# Maturing a Minibinder against AbiP, One Variant at a Time

The target is the abortive phage resistance protein AbiP from Erythrobacteraceae, possibly a single domain of it.

Target sequence: MVYFLRHRGAAGMMRSWEKTYEKYQNDLGHYFRFLYHLVRYVDRSATDEKHFYIQILRATLSESELILIAVNCCYGEGRDKFKKLVEDHALLHNLSEKAQREFDLGKMMGSGAFGA

Starting design, a 93-residue minibinder: MDFLEKYIKKILKNHKAAKKAVEESGEDDKLKKAQRFILMFIINMVKDGDLSDKQLKRLQKILEAFEKAGINTDDEDIKELRKAVEKELKKRQ

Structure prediction before any mutation:
């Protein structure tokens, strides 16, 4: 007997995400685009100011917000542009290793996102 | 994924409140708007009790480190943030 069905990772996660996003599309889209622009504009700052604002923002992101950001960057609209900023600024630094494994993030995100 | 939907309403409420505060400030420069939004968003979360003890302690350590380095020490909103964090941590003791 051969198990062929153990692995439903990225595709299954994308469908579950698409259903959630479709339900809250207007507000979630605004949240992610706004967050992207916040980080993008801060990224243009002088190094000391950039570091300050990124650190205080990162300190206030809850585990749930980190998961939402990560899922959007791996499986959603954040794949194109926001993902690179997340990686460049280690925005997922405080995300637990358990959550990283649960959502299969290590294969979908550069290690820089987690502060490597 | 249903677990994540629970937090969407909270995030959206905090986002809307902070956006309104920045719009009322009258700031036109996009970088300064982003910086001010981040500060107002965090100040409101601290005052509303929305941050965990762990988040507050991380935030306090960051603010103390940058104050010691002389970075952004003159900003009125950053001073307000420091005071709000200190007050909230004392309330939880």
């Amino acid at each position: 007997m051969v198990y062929f069905l153990r692995h439903r990772g990225a595709a299954g996660m994308m469908r579950s995400w698409e259903k959630t996003y479709e339900k809250y599309q207007n507000d979630l889209g605004h949240y992610f685009r706004f967050l992207y622009h916040l980080v993008r504009y801060v990224d243009r700052s002088a190094t000391d100011e950039k570091h300050f604002y990124i650190q205080i923002l990162r300190a206030t992101l809850s585990e749930s917000e980190l998961i939402l950001i990560a899922v959007n960057c791996c499986y959603g609209e954040g794949r194109d542009k926001f993902k690179k900023l997340v990686e460049d600024h280690a925005l997922l630094h405080n995300l637990s290793e358990k959550a990283q494994r649960e959502f299969d993030l290590g294969k979908m995100m550069g290690s820089g996102a987690f502060g490597a | 994924m249903d677990f994540l939907e629970k937090y969407i309403k909270k995030i959206l409420k905090n986002h809307k409140a902070a956006k309104k505060a920045v719009e009322e400030s009258g700031e036109d420069d996009k970088l300064k708007k982003a910086q001010r939004f981040i500060l107002m968003f965090i100040i409101n979360m601290v005052k509303d009790g929305d941050l965990s003890d762990k988040q507050l302690k991380r935030l306090q350590k960051i603010l103390e480190a940058f104050e010691k380095a002389g970075i952004n020490t003159d900003d009125e909103d950053i001073k307000e943030l420091r005071k709000a964090v200190e007050k909230e941590l004392k309330k939880r003791q």

Nothing here was measured: the structures are computed, and each effect was judged by comparing how a structure prediction model rated the interfaces.

## 1. Y7N and I78Y

The first variant carried two replacements. In the starting design, the binder's Y7, on helix 1, packed against the target's S64, and its I78, on helix 4, packed against the target's F52. By the model, the variant was about as likely to bind as the starting design, which remained the running best. N7 kept touching S64 and added an H-bond to it, while Y78 stayed on F52. Since both contacts survived, a small effect is unsurprising.

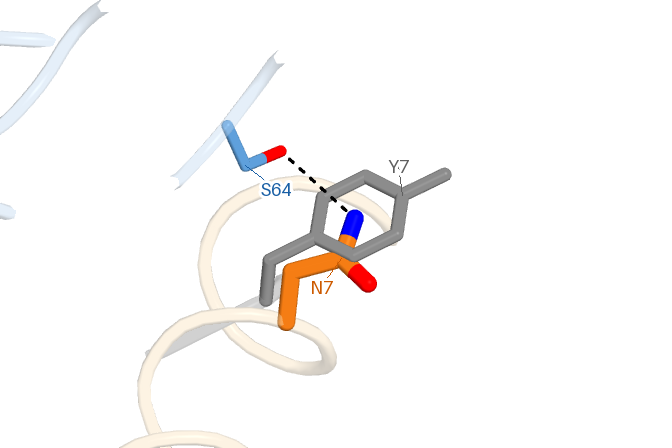
Y7N beside the target's S64, with the old side chain in gray, the new one in orange and the target in blue. Each close-up shows one of several predicted models, with close polar atoms joined by dashes; some don't hold up in repeat predictions, and the text doesn't count them.

## 2. F37L and I38P

Both replacements fell within helix 2 of the binder. F37 packed on the target's F34 and L38, and I38 on L38, Y53 and I56. The modelled interaction became far weaker, and the starting design stayed in place. The model found no pose it was confident in, so there are no new contacts to read. Proline interrupts the regular H-bonding of a helix, which probably hurt here, though F37L was never tested apart from it.

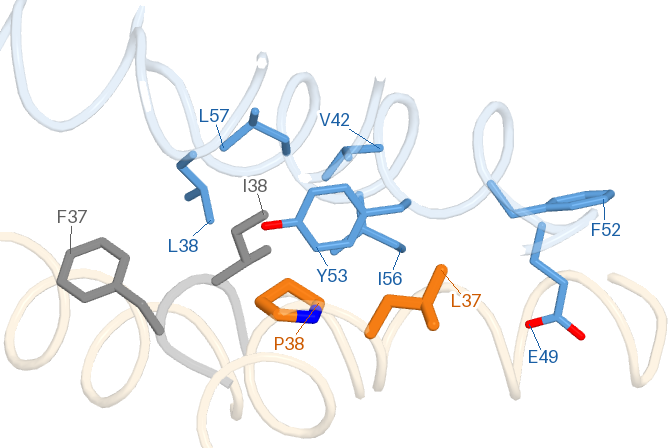
F37L and I38P near the target's L38, F52, Y53 and I56.

## 3. F66E

F66, on helix 3 of the binder, lay against the target's H51, F52 and Q55. This variant exchanged the aromatic ring for a negatively charged side chain. It was predicted more likely to bind and became the running best. E66 kept only the contact with F52, but elsewhere the binder's Q35 gained an H-bond to the target's E49, the backbone of M1 gained one to S16, and I62 now reached F52. A polar side chain may simply suit this position better than a large greasy one.

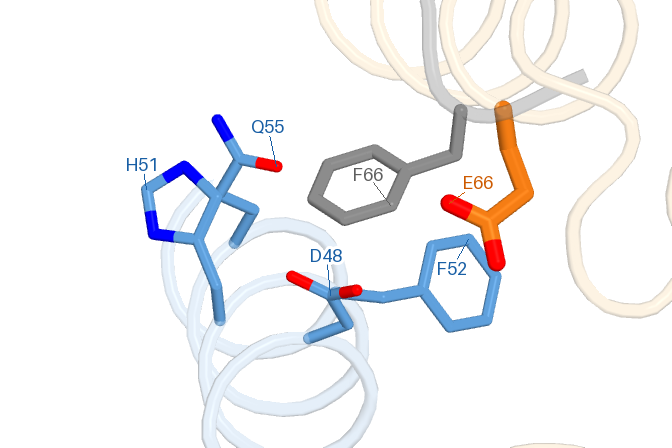
F66E near the target's H51, F52 and Q55.

## 4. E5Y and H15M

Here two helix 1 residues changed together. The binder's E5 formed a salt bridge with the target's K23 and an H-bond to Y24, which it also packed against; H15 rested on Y31 and F34. By the model, this variant was far less likely to bind, so the F66E design was kept. Again no trustworthy pose emerged. Losing the negative charge opposite K23 may have contributed, but the pair cannot be separated.

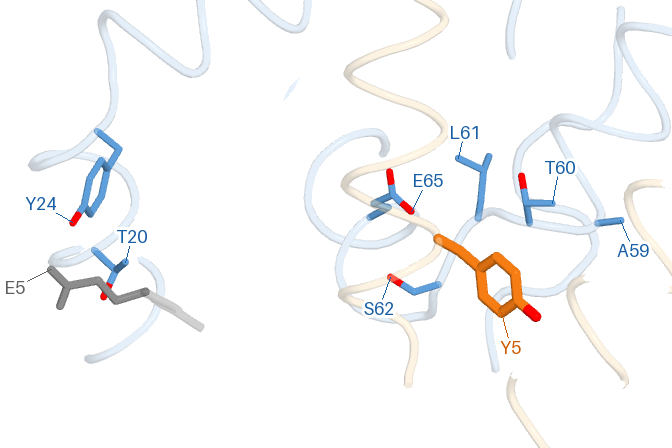
E5Y, laid onto the earlier design's pose, near the target's Y24, S62 and E65.

## 5. I42L and I62L

This variant swapped two isoleucines for leucines. On helix 2, I42 packed on the target's I56 and T60; on helix 3, I62 packed on F52, Q55 and I56. The expected binding dropped sharply, and the running best did not change. The model gave no confident placement. Leucine is as greasy as isoleucine and differs only in shape, so the contacts do not explain so large a loss.

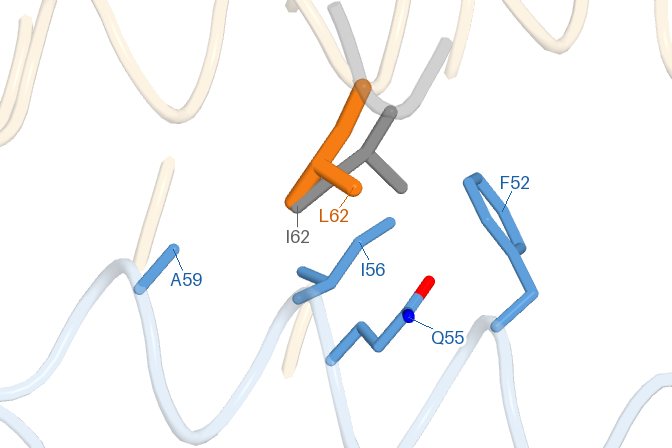
I62L near the target's F52, Q55, I56 and A59.

## 6. H15R and M45R

Two arginines entered the binder at once. H15 packed on the target's Y31 and F34, while M45, on helix 2, made only a marginal contact with T60. The modelled interaction grew stronger, and both replacements were carried forward. R15 still packed on F34. R45 formed a salt bridge with the target's E65 and an H-bond to the backbone of T60. That pairing of opposite charges is a plausible source of the gain, although neither arginine was tried alone.

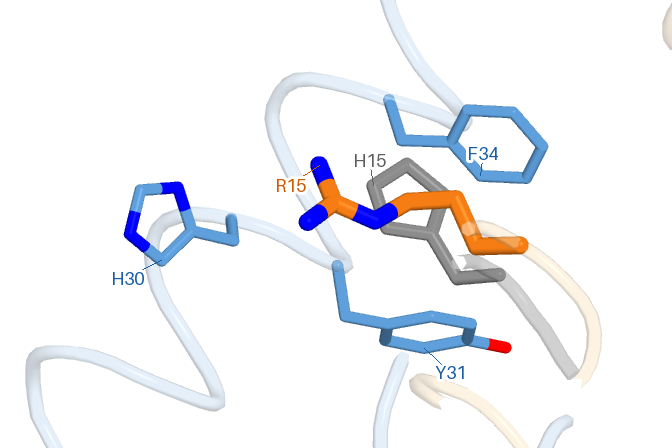
H15R near the target's H30, Y31 and F34.

## 7. K30P and I42T

Near the start of helix 2, the binder's K30 packed on the target's Y41; further along, I42 packed on I56 and T60. This variant replaced them with proline and threonine. It was more likely to bind, by the model, and became the running best. Both new side chains kept their predecessors' contacts, while I38 also reached L57 and F41 reached T60. Threonine's mix of polar and nonpolar character may suit a spot between I56 and T60, but the share owed to each replacement is unknown.

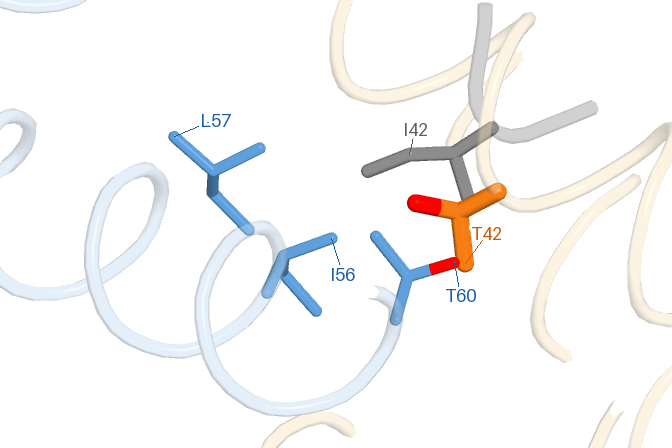
I42T near the target's I56, L57 and T60.

## 8. L31M and I62E

In the running best, the binder's L31 packed on the target's S45, and I62 on F52, Q55 and I56. The variant put methionine at 31 and glutamate at 62. Its predicted binding was essentially unchanged, so neither replacement was kept. M31 touched R44 as well as S45, whereas E62 held only Q55. Elsewhere, the binder's K32 gained a salt bridge with E49, Q35 an H-bond to S45 and R36 one to Y53. These polar contacts may have offset the lost nonpolar ones.

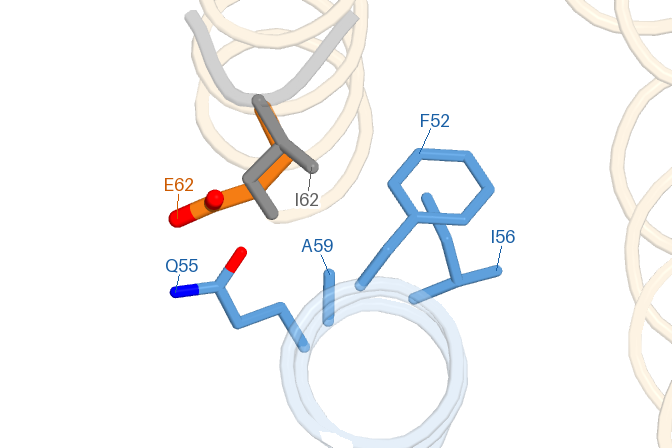
I62E near the target's F52, Q55, I56 and A59.

## 9. K9M and R15T

Both positions lie on helix 1. The binder's K9 packed on the target's Y24, and R15 on Y31 and F34. With methionine and threonine in their place, the modelled interaction was neither clearly stronger nor clearly weaker, and the running best stood. M9 nearly lost Y24, but T15 still packed on Y31 and F34. That suggests a positive charge at 15 is not essential.

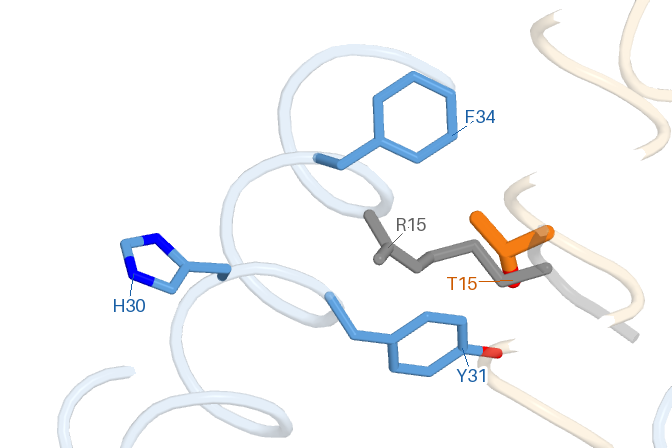
R15T near the target's H30, Y31 and F34.

## 10. Q35M

Q35, on helix 2 of the binder, made an H-bond to the target's E49 and packed on Y53. The variant exchanged this polar side chain for a nonpolar one of similar length. By the model, it was no more and no less likely to bind, and Q35 was retained. M35 gave up the H-bond but kept its packing on Y53, which may be the more useful part of the contact.

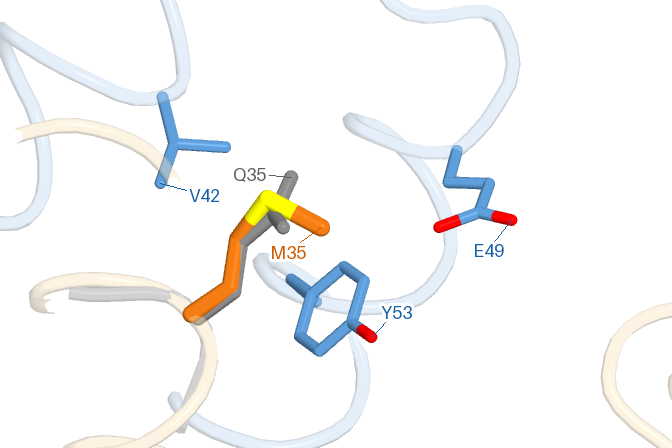
Q35M near the target's V42, E49 and Y53.

## 11. E64K

The binder's E64, on helix 3, had no steady contact with the target. The variant reversed its charge. Predicted binding held level, and the running best was left as it was. K64 found no steady partner either, which fits a position with little direct part in the interface.

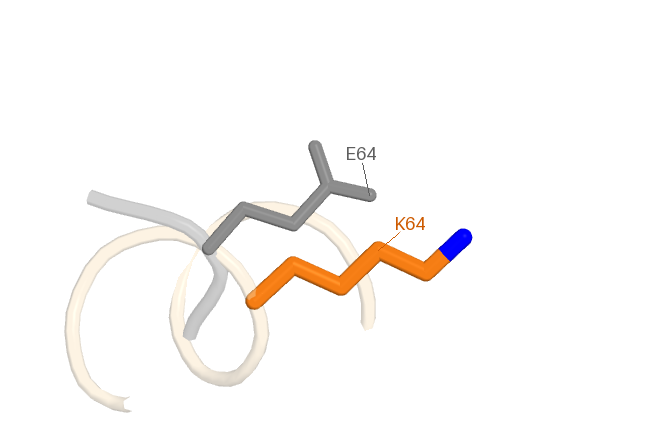
E64K, with no target residue close enough to be drawn.

## 12. L39Y and R58G

On helix 2, the binder's L39 packed on the target's Y53. On helix 3, R58 packed on N94 and made an H-bond to it. This variant enlarged the first side chain and removed the second. It was far less likely to bind, by the model, and was set aside. Y39 actually touched more of the target, namely F52, Y53 and I56, but G58 had no steady contact. The lost H-bond to N94 may be part of the cause; the two replacements were not tested apart.

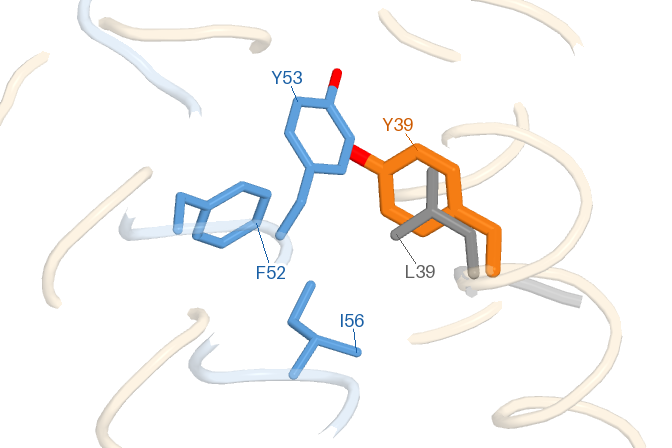
L39Y near the target's F52, Y53 and I56.

## 13. L4V and E5Y

E5Y returned, this time beside L4V. The binder's L4 packed on the target's V2, F4 and T20, and E5 still had its salt bridge with K23 and its contacts with Y24. The modelled interaction barely moved, leaving the running best in place. V4 packed on L68 instead, while Y5 stayed on Y24 and made an H-bond to D27. That new H-bond may have compensated for the lost salt bridge. In this background, at least, tyrosine at 5 was tolerated.

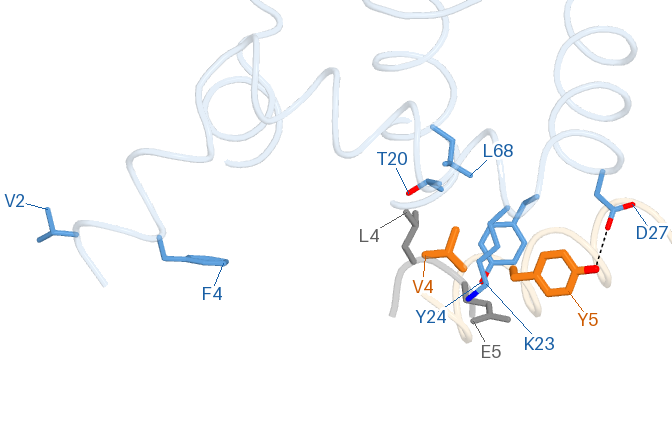
L4V and E5Y near the target's T20, K23, Y24, D27 and L68.

## 14. E66K

Position 66 was revisited with the opposite charge. In the running best, the binder's E66 packed on the target's F52. The lysine variant was predicted to bind about equally well, so E66 stayed. K66 kept F52 and added a salt bridge with E49, yet this brought no clear advantage. Either charge seems acceptable here.

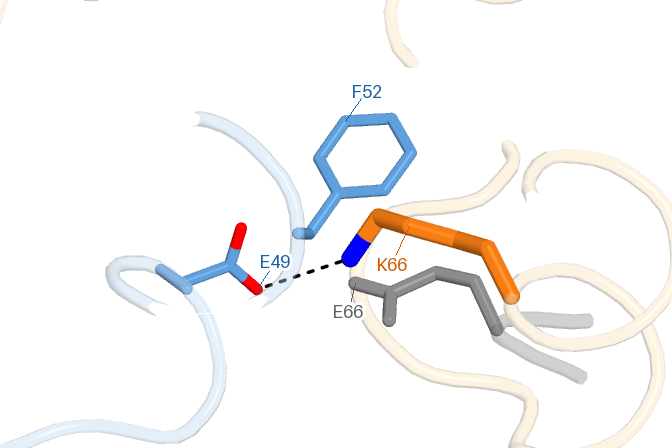
E66K near the target's E49 and F52.

## 15. L31E

The binder's L31, near the start of helix 2, packed on the target's S45. This variant made the position negatively charged. The expected binding improved, and L31E joined the running best. E31 packed on the target's R44, while K32 gained a salt bridge with E49, Q35 an H-bond to S45 and R36 one to Y53. A negative side chain beside a positive R44 is a likely benefit, although no salt bridge between them was modelled.

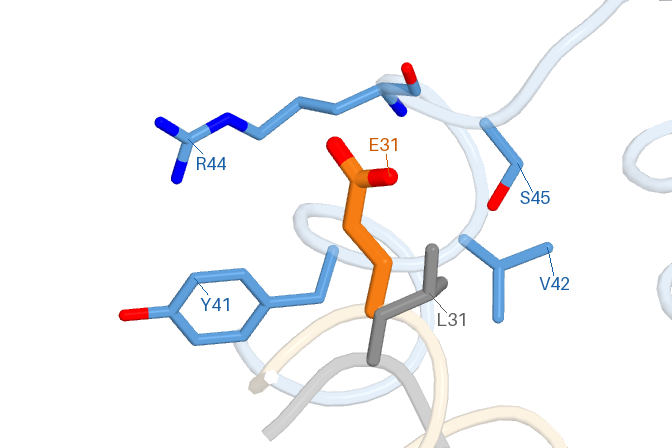
L31E near the target's Y41, V42, R44 and S45.

## 16. I11L

I11, on helix 1 of the binder, packed on the target's Y31 and E65. The variant held leucine there instead. By the model, its chance of binding was much the same, and I11 was kept. L11 touched the same two residues, as might be expected from a side chain of equal size and similar character.

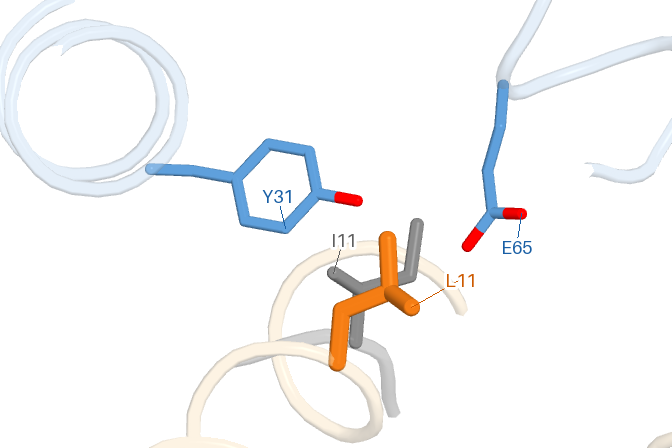
I11L near the target's Y31 and E65.

## 17. A34M

The binder's small A34, on helix 2, packed on the target's L38. Methionine offered a longer nonpolar side chain. The modelled interaction came out no different to speak of, and the alanine remained. M34 reached Y41 and V42 but left L38. On helix 1, the salt bridge between the binder's E5 and K23 disappeared, while D2 gained an H-bond to Y24. Gains and losses may have roughly cancelled.

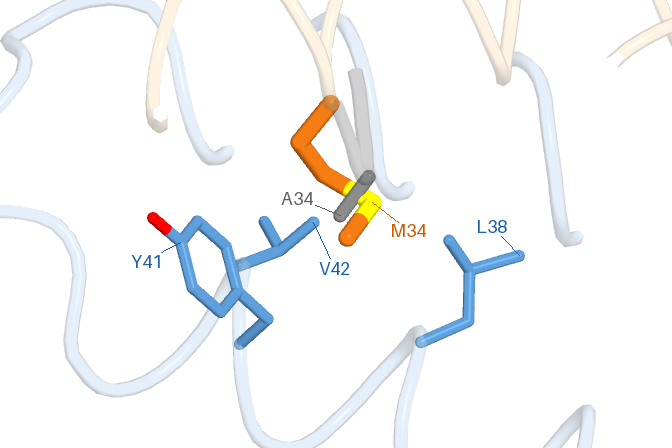
A34M near the target's L38, Y41 and V42.

## 18. E5S and I8V

This variant shortened two helix 1 side chains. The binder's E5 had its salt bridge with the target's K23 and its contacts with Y24; I8 packed on Y24 and L28. Predicted binding was again about equal, so the running best was unchanged. S5 still packed on Y24 and made an H-bond to D27, while V8 moved to D27. The new H-bond may have made up for the lost charge pairing.

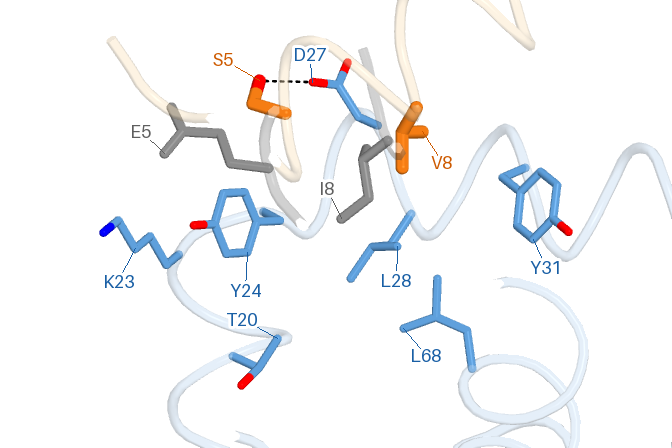
E5S and I8V near the target's K23, Y24, D27 and L28.

## The final design

The overall best is the design that came out of trial 15. It combines F66E, H15R, M45R, K30P, I42T and L31E, and was predicted far more likely to bind than the starting design.

Final design: MDFLEKYIKKILKNRKAAKKAVEESGEDDPEKKAQRFILMFTINRVKDGDLSDKQLKRLQKILEAEEKAGINTDDEDIKELRKAVEKELKKRQ

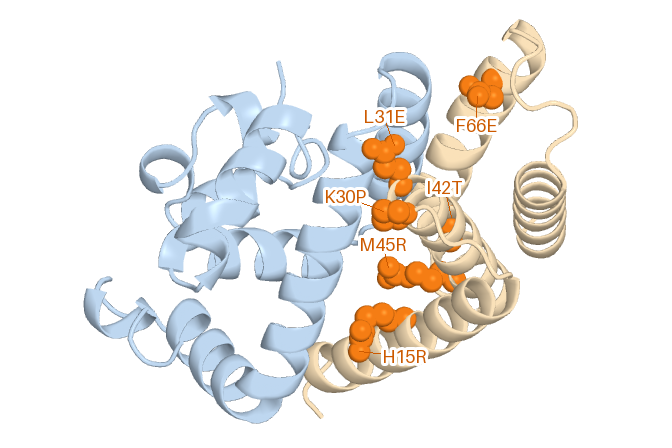
The whole modelled complex, with the target in pale blue, the binder in pale orange and the side chains that differ from the start as orange spheres.

## What this target wants from a binder

The predictions favor a nonpolar core on helix 2, where the binder's F37, I38 and L39 meet the target's F34, L38, Y53 and I56. Changes there came only in pairs, and both pairs did badly, so these residues are best left alone, and proline is best kept out of the middle of the helix. Near its start, proline at 30 was accepted, alongside I42T.

Around that core, the predictions favor charge and polarity matched to the target: glutamate at 31 beside R44, and probably arginine at 45 facing E65. At 66, either charge did better than phenylalanine. Threonine at 42 looks suitable, while leucine there failed together with I62L. R58, with its H-bond to N94, seems worth keeping, though its loss was tested only alongside L39Y.

Helix 1 looks more forgiving. Positions 5, 8, 11 and 15 each accepted another side chain in the later backgrounds, though E5Y with H15M failed early on. More contacts did not reliably mean stronger predicted binding: F66E touched less and gained, while L39Y touched more in a variant that lost badly.